# Side-chain requirements for a nanobody against metalloproteinase inhibitor 2

This site on metalloproteinase inhibitor 2 from Austrofundulus limnaeus mixes aromatic and aliphatic side chains with polar groups and accessible backbone. A binder must cover the nonpolar surface while supplying hydrogen-bond partners for the polar atoms it buries. Here a 114-residue nanobody is varied one mutation at a time, and each variant is compared with the working design, the best so far. All structures and binding outcomes are computed, not measured.

Target sequence: MSSLEDLCNSEAVISVSVIGKKEVDNGAMIKYSVHAIQVYKGPVGGIDAVYSPLGCAVDLQADWTQYVITGGLEADGTVHITSCNFIKRWDELSDDELNLLKNYQNSCK

Starting nanobody: QVQLVESGGGLVQAGGSLRLSCAASGSISSIYRNGWYRQAPGKQRELVAAIFNFDNLYYADSVKGRFTLSRDNAKNTVYLQMNSLKPEDTAVYYCNVRARGDYWGQGTQVTVSS

The predicted pose of the binder on its target:
Amino acid sequence: MSSLEDLCNSEAVISVSVIGKKEVDNGAMIKYSVHAIQVYKGPVGGIDAVYSPLGCAVDLQADWTQYVITGGLEADGTVHITSCNFIKRWDELSDDELNLLKNYQNSCK
Amino acid sequence: QVQLVESGGGLVQAGGSLRLSCAASGSISSIYRNGWYRQAPGKQRELVAAIFNFDNLYYADSVKGRFTLSRDNAKNTVYLQMNSLKPEDTAVYYCNVRARGDYWGQGTQVTVSS
């Protein structure tokens, strides 16, 4: 993850467990069904899926693996992600990354 | 090495109740998921209920309203209260804890007869 700027500039910063994975929009997109665990920044109405373009280098494990991800928000609150976003398994976060996740909003411009 | 010990399984009539317990034999730091899976004969193991970090609760749709997950912080023990049991709930139930490591119990059999 490049840094504080990426967290500050992302419209969604969330922790989710990934339950399922399905191609949608005639194969243009992958829908990942998720269980939202923590919303650091994101839509008010809750999150049950995130979307990625097919052919993007994003490949989430749909076996309840827990991730921290950043993404963009559509007007309807839909979260979309690409390989340019921060995507990391919860169990692979460093202590510095955990501290940044907890505190970054205090340092956003 | 920390071990998870399940108890409380057994044979029960449909409509009955059981309470499963999962106790850790020592301390596990930085737990981010504590929950129960089940596996019926010939089926894949499925997550039944879990407490994620931030006290975030999950229940599978098949058990919502019937099963309740709770934690006794003083005893490092997680409980699964199973009410209104159905024959479809028959399975081996496994306690699971995720932290730095992935810890599993040996399983406890729950059999619900009609």

Numbering is sequential along each chain and follows no antibody scheme. In the starting model, CDR2 residues F52, N53, F54, N56 and Y58 cover a largely strand-based target surface and reach the helical W90. CDR1 contributes Y32 and R33, while framework L47 rests against the target's W64.

## 1. Y58→V

Judged against the working design, Y58→V confers greatly diminished predicted binding. The CDR2 tyrosine lies against the target's H35 and W64, whereas the valine variant has no reliable docked structure. A short, branched side chain probably cannot span both target rings.

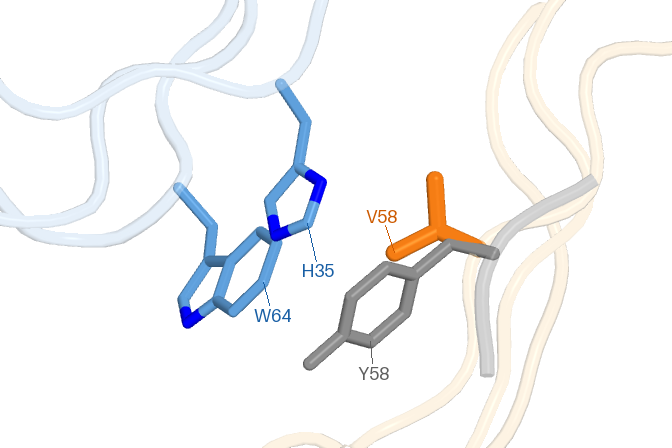
Y58→V beside target H35 and W64, with the old side chain gray, the new one orange and target residues blue. Throughout, dashed lines are the polar contacts of just the one model drawn; a bond that most other predictions lack is treated as absent in the text.

## 2. F52→H

With F52→H in place, the binder roughly matches the working design in predicted binding. Phenylalanine contacts the target's S17, H35, I37 and W64; histidine keeps only I37, and the binder's Y32 loses its hydrogen bond to target D91. These losses do not explain the even result, although a flat ring of similar size may suffice. F52 is retained.

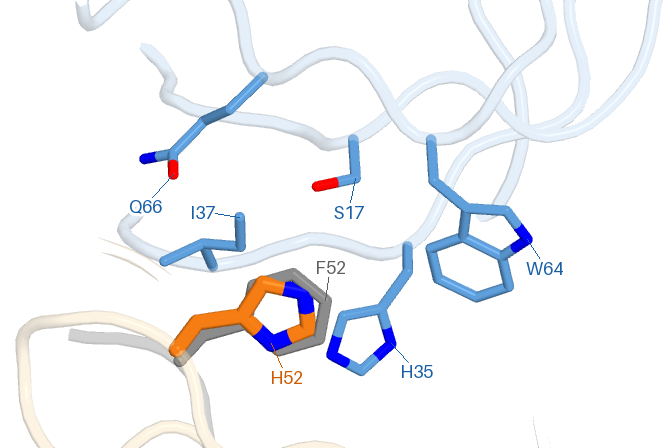
F52→H with target S17, H35, I37, W64 and Q66.

## 3. Y32→G

Computationally, Y32→G looks like a downgrade. The CDR1 tyrosine packs against the target's Q66, W90 and D91 and hydrogen-bonds to D91. The glycine variant cannot be placed with confidence, plausibly because removing the ring uncovers this patch and loosens the loop.

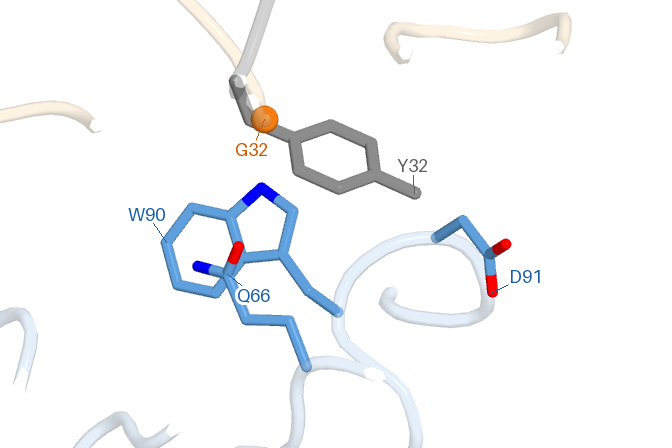
Y32→G laid onto the working design's pose, with target Q66, W90 and D91.

## 4. F52→D

The F52→D variant has far weaker predicted binding than the working design, and its position on the target is uncertain. Aspartate replaces the ring with a short, charged group beside the target's I37 and W64. Unlike neutral histidine, a carboxylate is likely to be very costly to strip of water here.

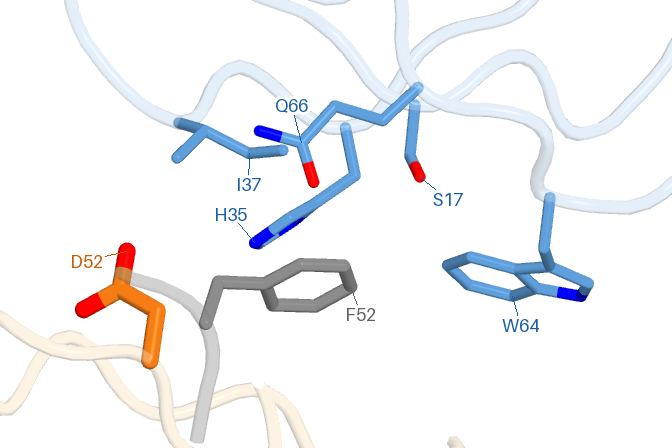
F52→D laid onto the working design's pose, with target S17, H35, I37, W64 and Q66.

## 5. F54→W

Relative to the working design, F54→W reduces predicted binding. The binder's F54 sits against target Q38 and W90, but no dependable complex emerges with tryptophan. The larger indole may not fit the space that the phenyl ring occupies.

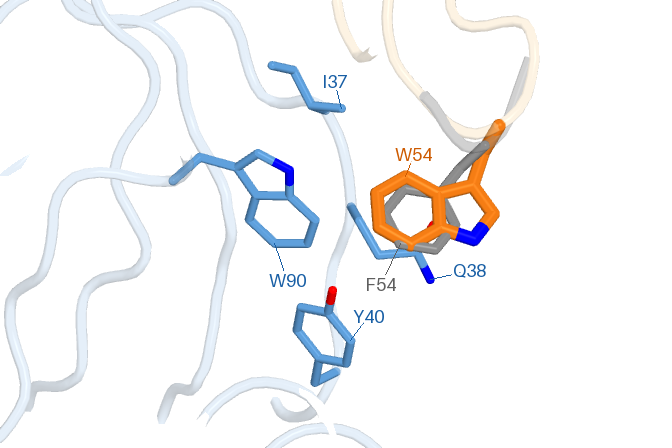
F54→W with target I37, Q38, Y40 and W90.

## 6. Y58→F

Carrying Y58→F, the binder is predicted to underperform the working design, and its docking is unresolved. Phenylalanine preserves the ring that meets target H35 and W64, and the loss is smaller than with valine. The hydroxyl also appears to matter, though no modelled hydrogen bond accounts for this.

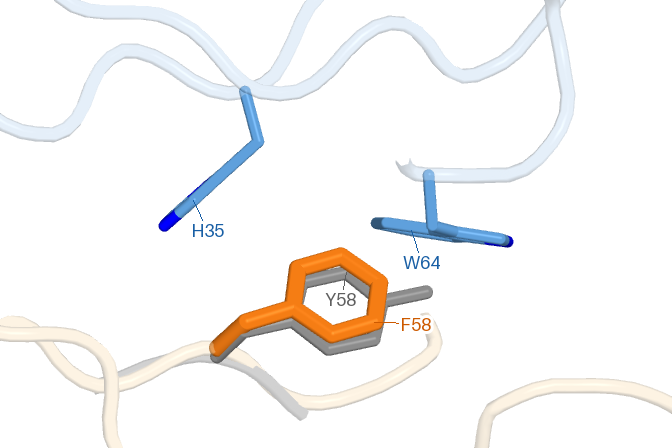
Y58→F with target H35 and W64.

## 7. N56→L

In the calculations, N56→L is a major downgrade. The CDR2 asparagine hydrogen-bonds to the target's H35 and to the backbone of A36 and I37, while packing against H35 and I37. Leucine is similar in size but cannot make those side-chain bonds, which may be why the variant finds no convincing binding mode.

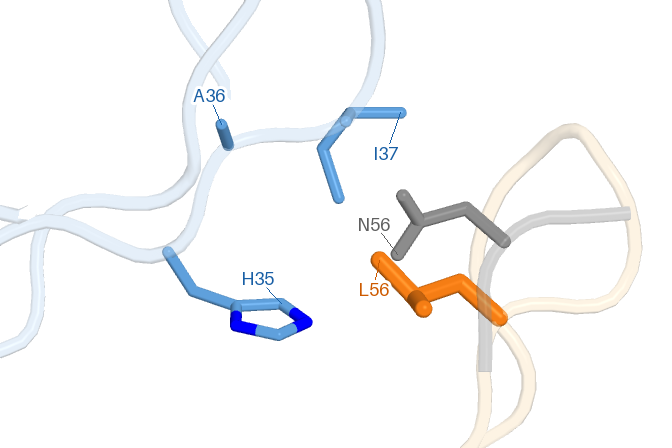
N56→L with target H35, A36 and I37.

## 8. N56→S

For N56→S, predicted binding is much weaker than that of the working design, with no trustworthy pose. Serine is polar, but its hydroxyl probably lacks the reach and geometry to link target H35 with the neighbouring backbone as the amide does.

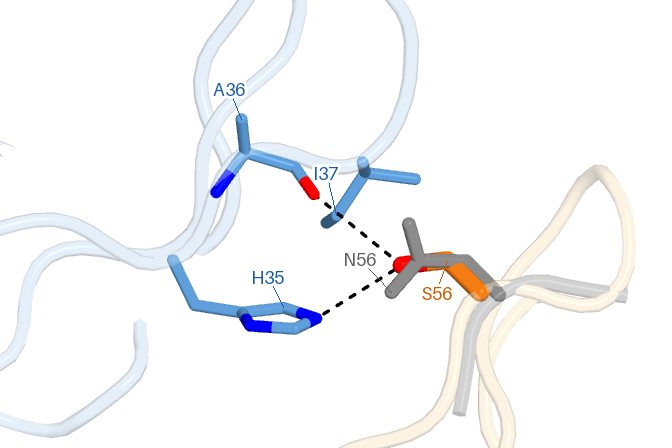
N56→S with target H35, A36 and I37.

## 9. F52→W

Against the working design, F52→W sharply diminishes predicted binding and leaves the complex poorly defined. The space bounded by target S17, H35, I37 and W64 accepts phenylalanine or histidine, so the fused rings of tryptophan are probably too bulky.

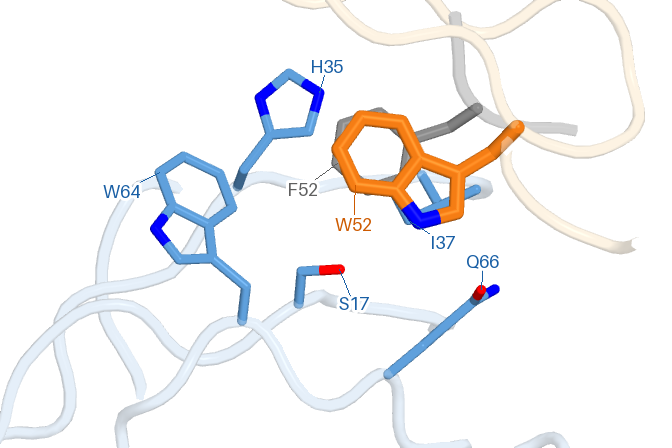
F52→W with target S17, H35, I37, W64 and Q66.

## 10. Y58→S

With Y58→S, the binder falls far below the working design in predicted binding and is not reliably docked. Serine offers a hydroxyl without a ring to lay against target H35 and W64. Together with valine and phenylalanine, it suggests that the ring matters most and that the complete tyrosine suits best.

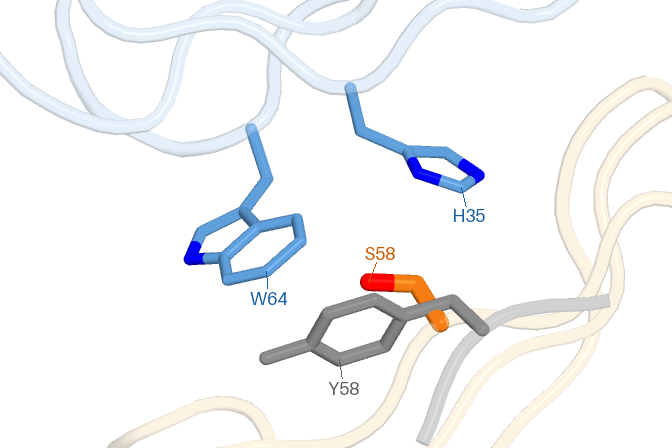
Y58→S with target H35 and W64.

## 11. N56→I

As modelled, N56→I is a substantial downgrade, yielding no credible arrangement on the target. Isoleucine, like leucine, presents hydrocarbon to the polar groups of target H35 and the A36–I37 backbone. Any packing it could offer apparently does not replace the amide's hydrogen bonds.

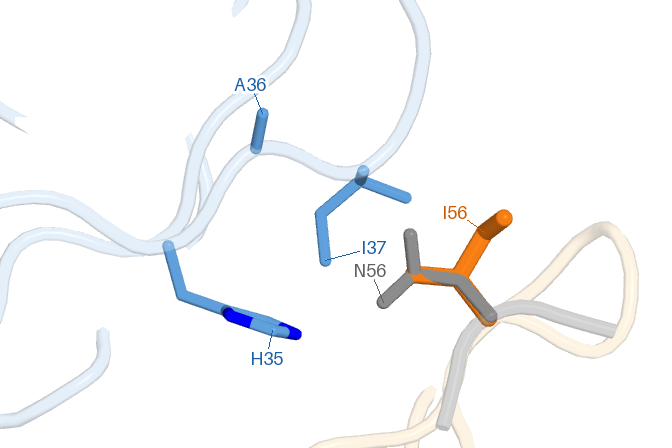
N56→I with target H35, A36 and I37.

## 12. A99→V

The computed binding of A99→V is weaker than that of the working design. Either side chain at this CDR3 position only grazes target D91. The flanking binder residues R98 and R100 gain hydrogen bonds to the backbone of target W64 and D91, respectively, so the contacts do not explain the decline.

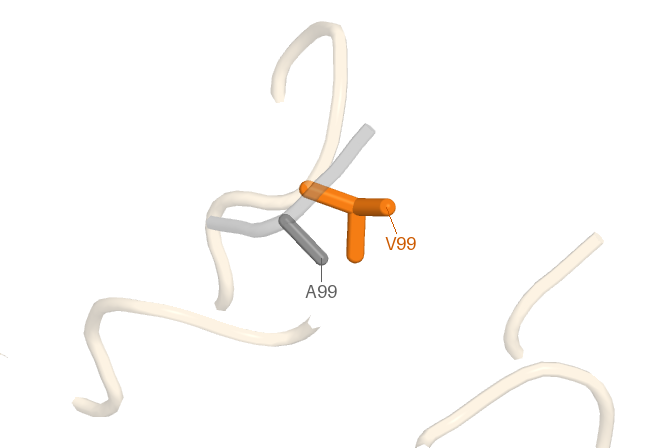
A99→V, with no target residue close enough to be drawn.

## 13. Y32→H

Judged against the working design, Y32→H confers improved predicted binding. Histidine keeps the packing on target W90, gives up tyrosine's contacts with D91, and hydrogen-bonds to Q66 in place of packing against it. A compact, polar ring may fit this patch better while preserving cover that glycine removes. The gain comes despite the binder's R98 now lying near the like-charged target R89. This variant becomes the working design.

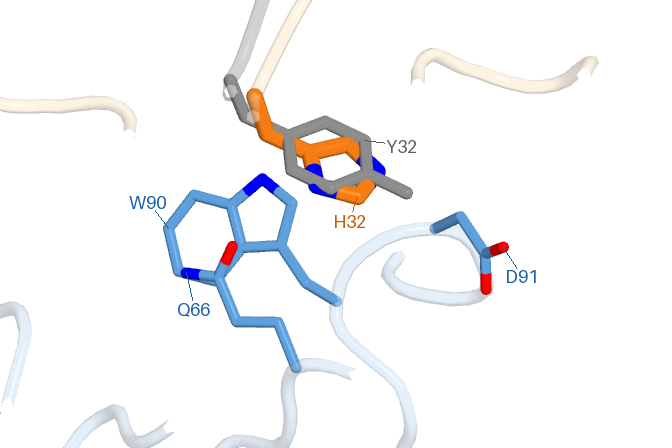
Y32→H with target Q66, W90 and D91.

## 14. D55→G

With D55→G added, the binder is predicted to underperform the working design by a wide margin, and its placement is uncertain. The binder's D55 has no persistent target contact, so direct interactions do not explain this. It lies between F54 and N56, and glycine may loosen the CDR2 turn that positions them.

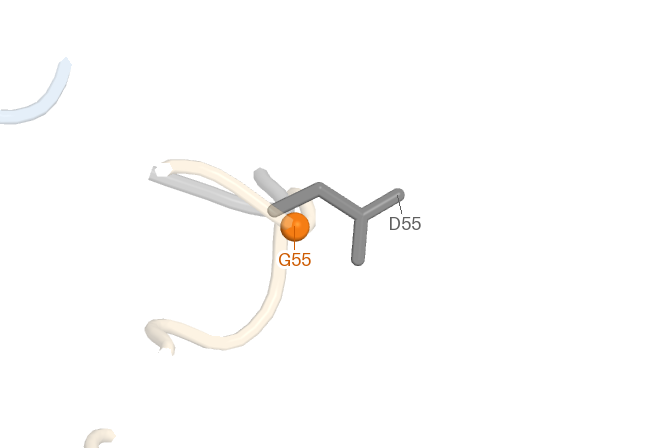
D55→G laid onto the working design's pose, with no target residue close enough to be drawn.

## 15. G101→S

By computation, G101→S looks like an upgrade. Neither residue at this CDR3 position consistently touches the target, leaving the gain unexplained by contacts. Serine may restrict the loop's flexibility. The mutation joins H32 in the working design.

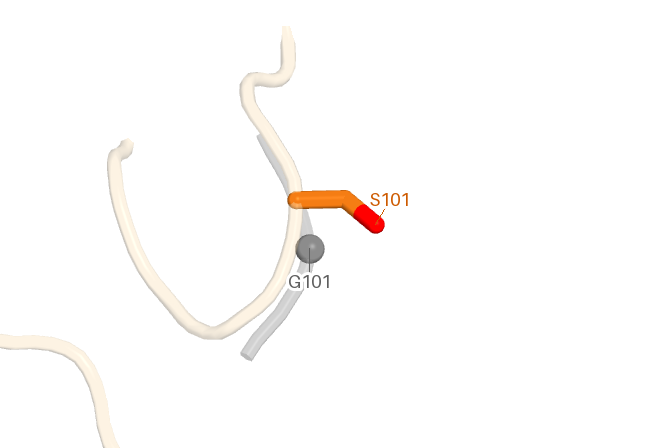
G101→S, with no target residue close enough to be drawn.

## 16. N53→D

The N53→D variant is expected to bind far more weakly than the working design and has no well-supported pose. The CDR2 asparagine hydrogen-bonds to target Q66 and packs against W90. Aspartate keeps the shape but loses the side-chain donor and adds a charge, either of which could be costly here.

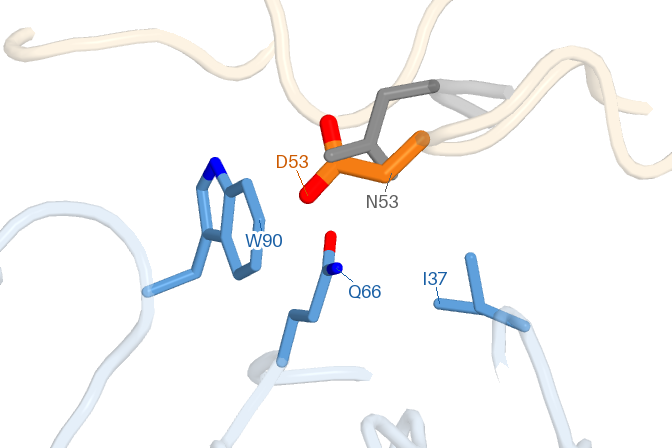
N53→D laid onto the working design's pose, with target I37, Q66 and W90.

## 17. D102→E

Compared with the working design, D102→E improves predicted binding. The CDR3 side chain lengthens but keeps its charge, and it forms no lasting target contact before or after. The binder's H32 now packs against target D91, suggesting an indirect adjustment of the loops. E102 is carried forward with H32 and S101.

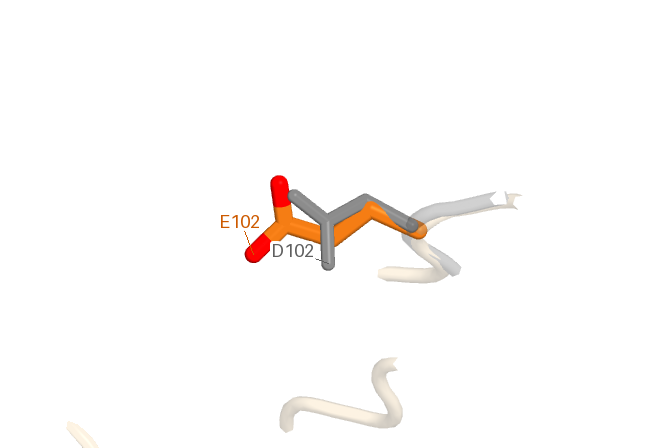
D102→E, with no target residue close enough to be drawn.

## 18. S29→P

With S29→P in place, the binder is about level with the working design in predicted binding. Neither residue engages the target steadily, and this part of CDR1 appears to tolerate proline's backbone constraint. S29 is retained.

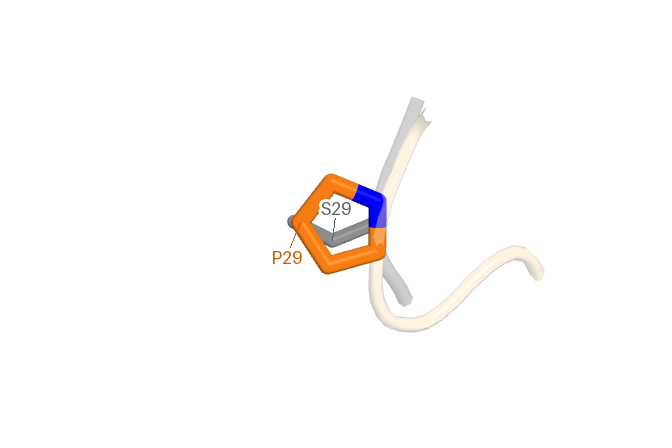
S29→P, with no target residue close enough to be drawn.

## 19. S30→N

In the model, S30→N makes little difference to binding. One small polar CDR1 residue replaces another, and neither maintains contact with the target. The working design keeps S30.

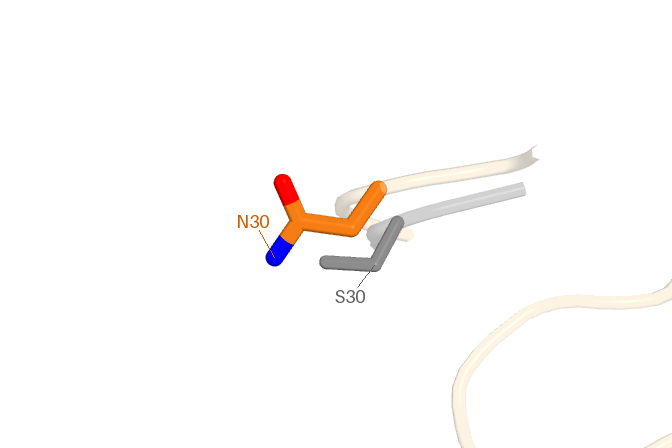
S30→N, with no target residue close enough to be drawn.

## Final design and site preferences

The best design combines Y32→H, G101→S and D102→E. Its predicted binding is far better than that of the starting nanobody, and its interface is modelled with confidence.

Final sequence: QVQLVESGGGLVQAGGSLRLSCAASGSISSIHRNGWYRQAPGKQRELVAAIFNFDNLYYADSVKGRFTLSRDNAKNTVYLQMNSLKPEDTAVYYCNVRARSEYWGQGTQVTVSS

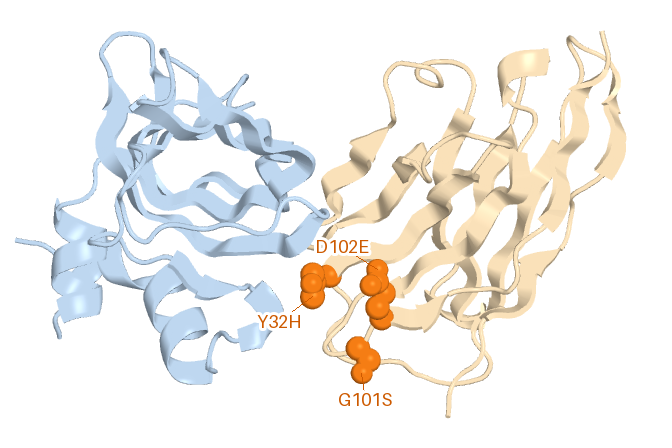
The final complex, with the target pale blue, the binder pale orange and side chains that differ from the start shown as orange spheres.

In this model the binder's H32 packs against target Q66, W90 and D91, without its earlier hydrogen bond to Q66. Binder R98 forms a salt bridge with D91 while remaining near R89, and binder R100 hydrogen-bonds to the D91 backbone. Binder R33 still bonds to the backbone of target W64, and L47 still packs against that residue. None of these four supporting residues is tested by mutation.

The predictions favor an interface carried by the original CDR2. It needs a single ring at binder position 52 against target I37, phenylalanine at 54 against Q38 and W90, and tyrosine at 58 against H35 and W64. Neutral amides are preferred at 53, facing target Q66, and at 56, facing H35 and the strand backbone. Outside CDR2, the predictions favor histidine at 32 and, probably through indirect effects, serine at 101 and glutamate at 102.

The substitutions predicted to weaken binding, and so to be avoided, are tryptophan at 52 or 54, aspartate at 52 or 53, glycine at 32 or 55, valine at 99, and any of the tested replacements for N56 or Y58.